Side-chain swaps in a minibinder against an N-acetyltransferase domain-containing protein

The target is an N-acetyltransferase domain-containing protein.

Target sequence: MPSLTFRAPTPADTDRCFEIENTAYEGDEAATHAKIATRIAQYPQGFLLLEEDGIIVGFINSGCAHQVIMADEAFKELVGHDPDAPNVVIMSVVVDPAHQGKGYSTRLMEAFVEQARGLGKRTIHLMCKERHVALYRKLGYQYVRPSPSDHGGMAWHEMVMAL

Starting binder sequence: SGEAIEALLAIQRQIYDAMKNDGSARDYDEIMDMVREFGAAQGGLFGPEVDELLSYVNQMKNSKSDDEKAALFVEASAVIQELKRLVREAAQ

All structures and binding effects described here are computed predictions, not experimental observations.

The first variant, A78L+Q81W, is predicted to bind far worse than the starting design, which remains the incumbent. Both swaps lie on binder helix 4, where the original side chains only graze the target. The leucine rests against target A41 and Q42, while the tryptophan hydrogen-bonds to Q42 and covers target H81, D82 and P83. These added contacts do not explain the loss.

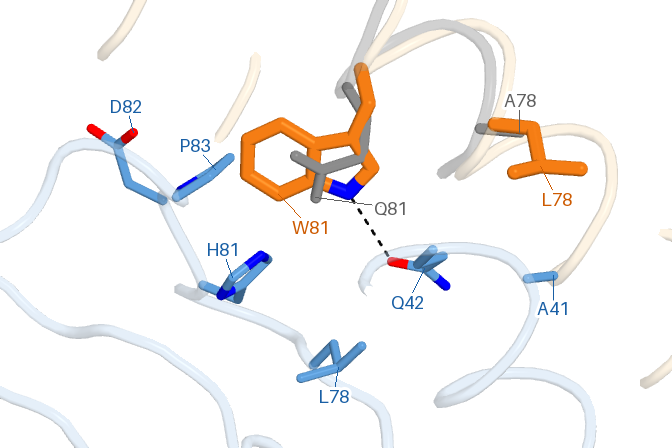
Binder swaps A78L+Q81W, with old side chains in gray, new ones in orange, and target A41, Q42, L78, H81, D82 and P83 in blue. The close-ups each come from a single predicted structure, whose polar contacts are dashed; the description keeps to bonds found in a majority of the models.

V74A+Q81R, also on helix 4, ranks worse than the incumbent. Binder position 74 loses its backbone hydrogen bond to target Q42, although the new arginine bonds to that glutamine and binder Y16 gains a bond to target E77. Alanine retains the same backbone groups as valine, so the lost bond may reflect a shift in how the helix sits.

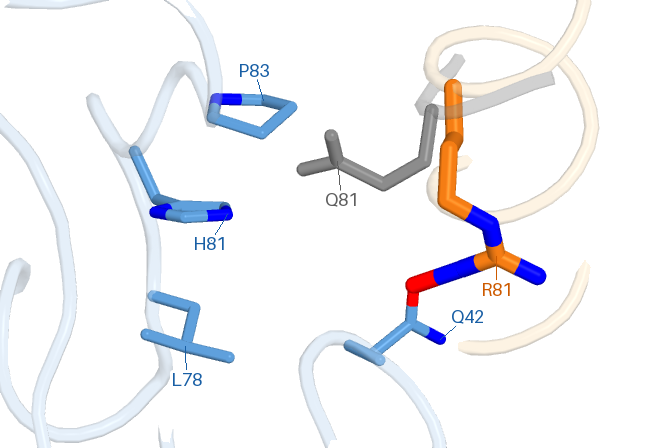
Binder swap Q81R beside target Q42, L78, H81 and P83.

For I5E+F73Y, the predicted effect is strongly negative. On helix 1, the glutamate brings a negative charge close to target D82, which isoleucine only brushes. On helix 4, binder position 73 trades nonpolar contact with target V79 for packing and a backbone hydrogen bond at target E77. Charge repulsion and the displaced ring are both plausible causes.

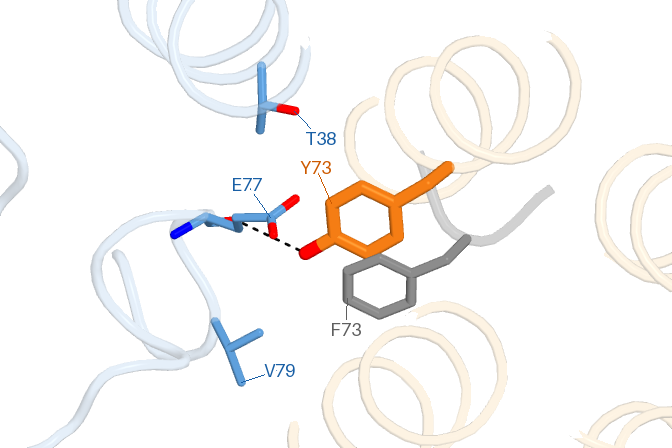
Binder swap F73Y with target T38, E77 and V79.

R26A+N58D is predicted to bind better and becomes the incumbent. These positions, on binder helices 2 and 3, make no persistent contact with the target before or after the swaps, so contacts do not account for the gain. The pair makes the binder more negative and might act through its fold or overall charge.

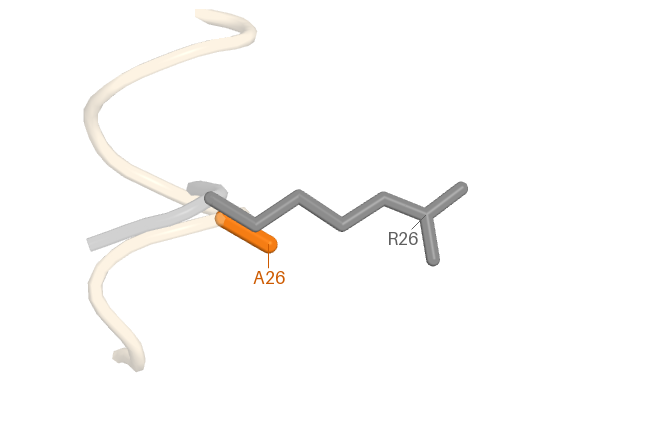
Binder swap R26A, with no target residue near enough to be drawn.

The variant K20Y+Q81T is expected to reduce affinity and is dropped. On helix 1, the salt bridge from binder K20 to target E77 gives way to a hydrogen bond and packing from tyrosine. The threonine adds a hydrogen bond to target Q42. Neutral contacts may be a poor substitute for the charge pair, although neither swap is tested alone.

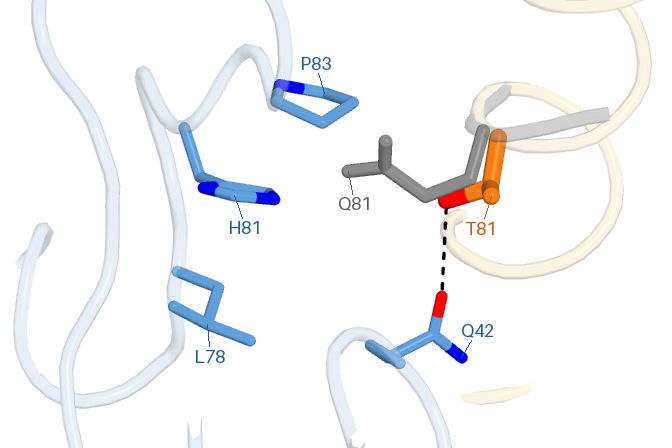
Binder swap Q81T near target Q42, L78, H81 and P83.

I5R+Q12F, both on helix 1, ranks far worse. The arginine forms a salt bridge with target D82. Phenylalanine stays against target V79 but cannot reproduce the hydrogen bond from binder Q12 to the backbone of target G80. Binder L9 and F73 also lose their packing against target G80 and V79, respectively, and binder V74 loses its bond to target Q42. The new charge pair apparently cannot offset a disturbed fit along this loop.

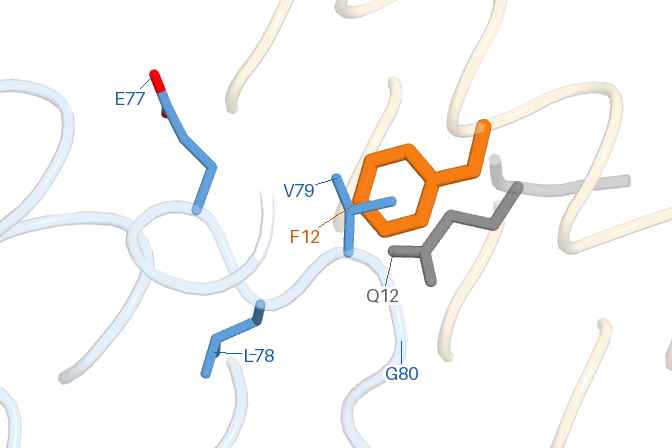
Binder swap Q12F alongside target E77, L78, V79 and G80.

With R13K+D51E, the binder is predicted to bind more weakly. Lysine at position 13 on helix 1 keeps the contact with target V79 but loses the salt bridge to target D72. Position 51 on helix 3 has no lasting target contact in either form. The likely reading is that positive charge alone is insufficient, and that arginine's reach and broad guanidinium group matter.

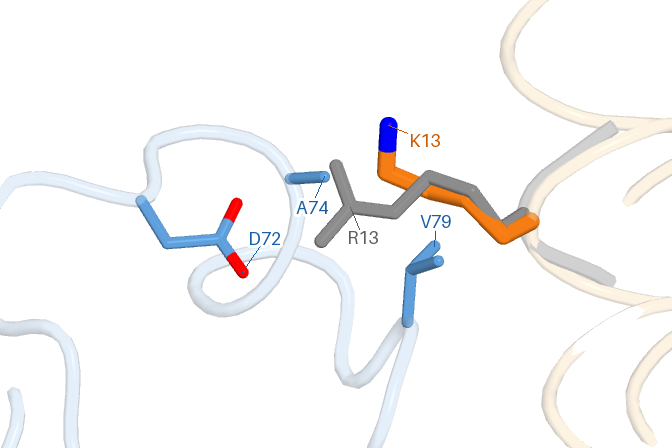
Binder swap R13K with target D72, A74 and V79.

A78G+E82A ranks better and joins R26A+N58D in the incumbent. On helix 4, binder position 78 only skims target Q42 as either alanine or glycine, and position 82 has no regular partner on the target. The contacts leave this improvement unexplained, and glycine would ordinarily cost a helix some stability.

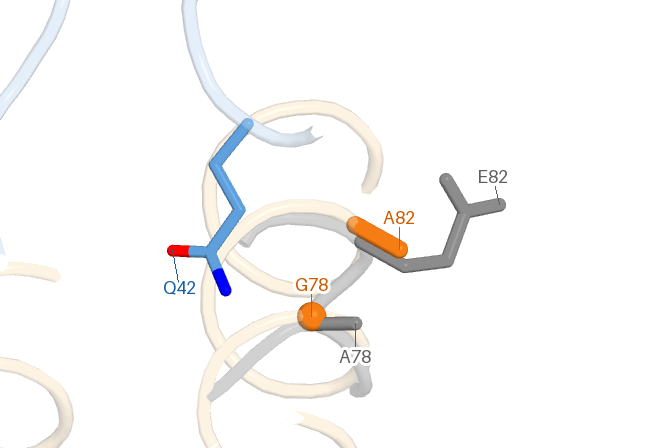
Binder swaps A78G+E82A, shown with target Q42.

L9F+R13E is expected to reduce affinity sharply. On helix 1, phenylalanine extends the contact of position 9 from target G80 to H81 and D82. The glutamate, however, loses the salt bridge to target D72 and most of the contact with target V79. Reversing the charge opposite an aspartate probably outweighs any benefit from the larger ring, which could also carry its own cost.

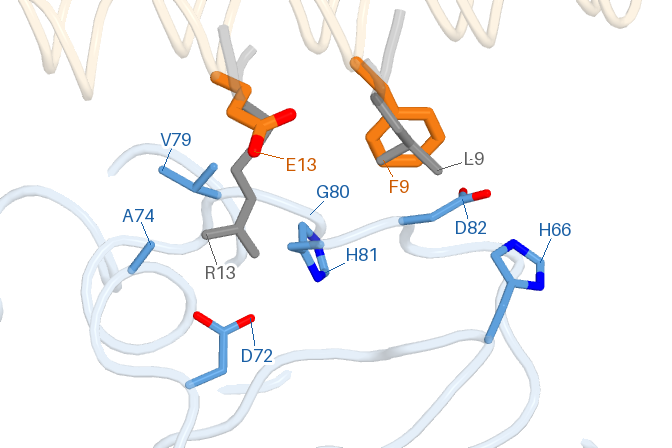
Binder swaps L9F+R13E among target H66, D72, A74, V79, G80, H81 and D82.

R13V+R88I is predicted to bind much worse. In the incumbent, binder R13 pairs with target D72, and binder R88 on helix 4 pairs with target D82 and D84. Branched hydrocarbon side chains cannot form these salt bridges. The variant cannot be placed reliably on the target, so its contacts are unknown, but the result is consistent with the arginines serving as anchors.

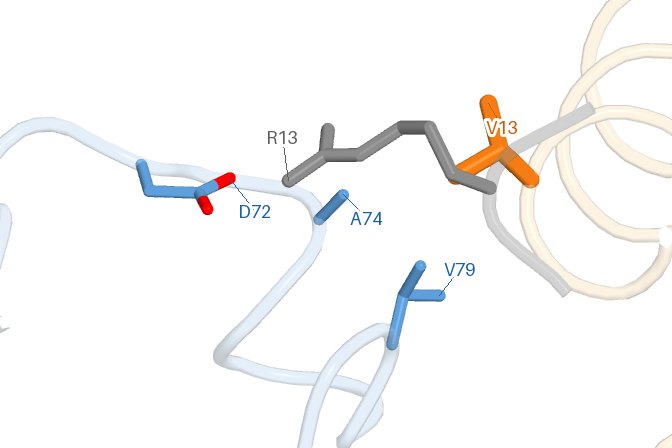
Binder swap R13V, shown with target D72, A74 and V79.

Q12I+R88K has a negative predicted effect. Lysine preserves the salt bridges to target D82 and D84. Isoleucine still touches target V79 but gives up the hydrogen bond to the backbone of target G80, and binder F73 loses its contact with V79. The same losses accompany Q12F, which suggests that the glutamine amide matters, though a cost from lysine cannot be excluded.

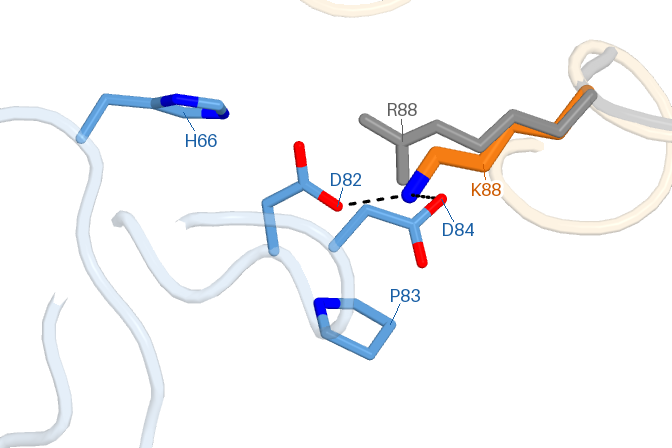
Binder swap R88K beside target H66, D82, P83 and D84.

The triple swap R13E+Y16F+R88N ranks far worse. It removes the arginines that pair with the target's aspartates, along with the hydroxyl of binder Y16, a helix 1 residue that lies against target A74 and V79. No dependable bound arrangement emerges. The resemblance to R13V+R88I points to the missing arginines, leaving the effect of Y16F unresolved.

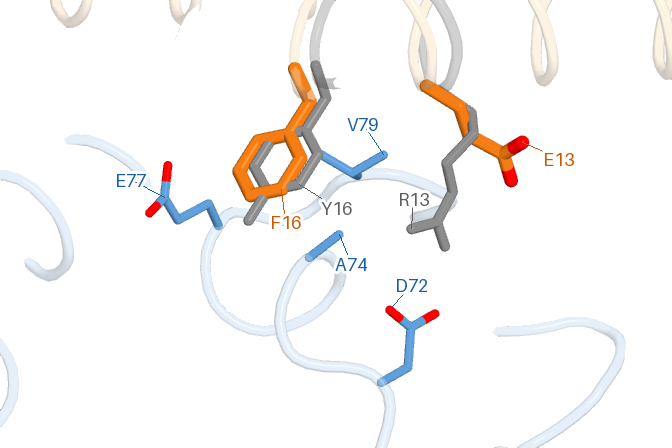
Binder swaps R13E+Y16F with target D72, A74, E77 and V79.

L9V+R13Y is predicted to bind far more weakly. The shorter valine scarcely reaches target G80. Tyrosine lies across target D72, A74, V79 and G80 and hydrogen-bonds to D72 and the V79 backbone, but it cannot supply a salt bridge. Its broad contact seems unable to compensate for the lost charge, the looser fit at binder position 9, or both.

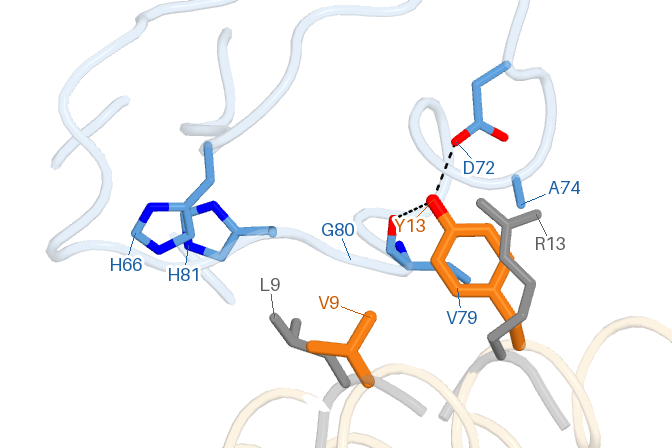
Binder swaps L9V+R13Y among target H66, D72, A74, V79, G80 and H81.

For R13F+Q81T, a large reduction in affinity is expected. Phenylalanine meets target A74 and V79 without engaging target D72, and threonine rests on target P83. Binder R85 gains a salt bridge to target D84, but binder L9 loses its packing and binder V74 and K84 lose their hydrogen bonds. Removal of the arginine is again a plausible cause, here with wider rearrangement of the interface.

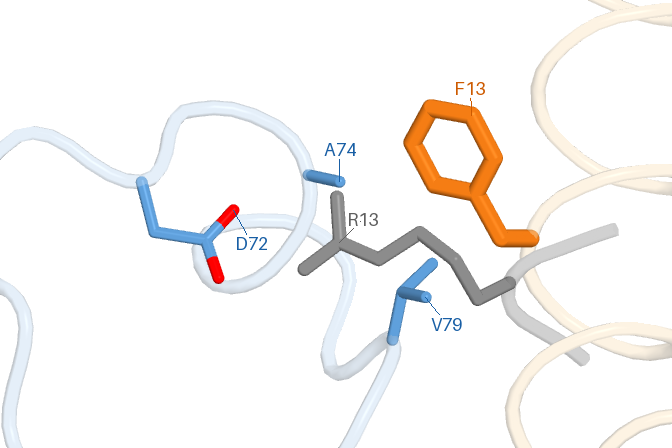
Binder swap R13F near target D72, A74 and V79.

D17E+G39A+K84M is predicted to bind much more tightly and becomes the incumbent. On helix 4, methionine gives up lysine's hydrogen bond to the backbone of target H81 and only brushes H81 and D82. Binder Q81 now bonds to that backbone instead, and binder Q12 gains a bond to the backbone of target L78. Positions 17 and 39, on helices 1 and 2, make no sustained target contact. Removing the lysine may let the glutamines settle against the loop, and alanine may stabilize helix 2, but no single swap can be credited.

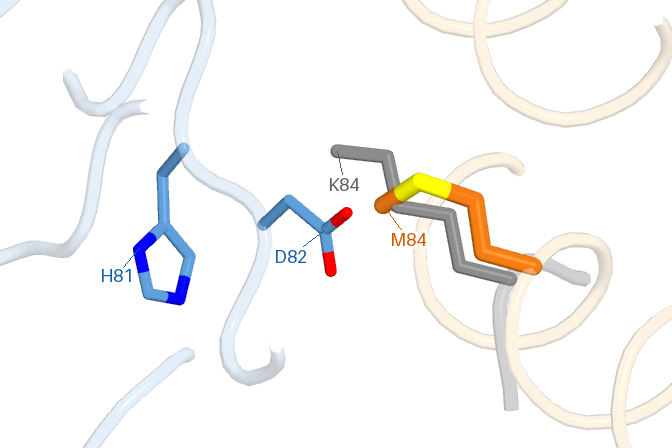
Binder swap K84M beside target H81 and D82.

The best design overall carries D17E+R26A+G39A+N58D+A78G+E82A+K84M. It ranks far better than the starting design, and its interface is predicted with confidence.

Final binder sequence: SGEAIEALLAIQRQIYEAMKNDGSAADYDEIMDMVREFAAAQGGLFGPEVDELLSYVDQMKNSKSDDEKAALFVEASGVIQALMRLVREAAQ

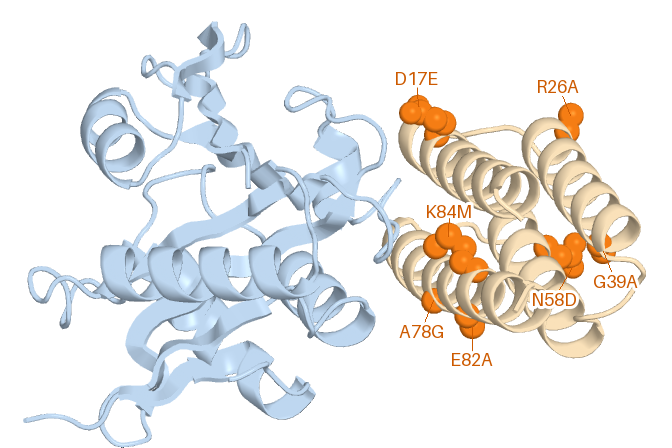
The whole final complex, with the target in pale blue, the binder in pale orange, and side chains that differ from the start as orange spheres.

The predictions favor a binder whose helices 1 and 4 hold the target loop from L78 to D84, with positive charges meeting the target's aspartates. Binder position 13 is best left as arginine, paired with target D72: every variant replacing it ranks worse, even with lysine, although each also carries another swap. Binder position 88 appears to need a positive side chain for target D82 and D84, with arginine the better supported choice.

Between these anchors, the favored design uses glutamines at binder positions 12 and 81 to hydrogen-bond to the loop backbone, the aromatic rings of binder Y16 and F73 to cover target V79, and binder L9 to rest on target G80. Binder V74 adds a backbone hydrogen bond to target Q42.

The predictions argue against an acidic residue facing target D72 or D82, a nonpolar replacement for binder Q12, and bulky aromatics that add contact at the expense of a salt bridge or backbone hydrogen bond. The predicted gains come from combinations of swaps at the edge of the interface or away from it, with the central side chains left intact.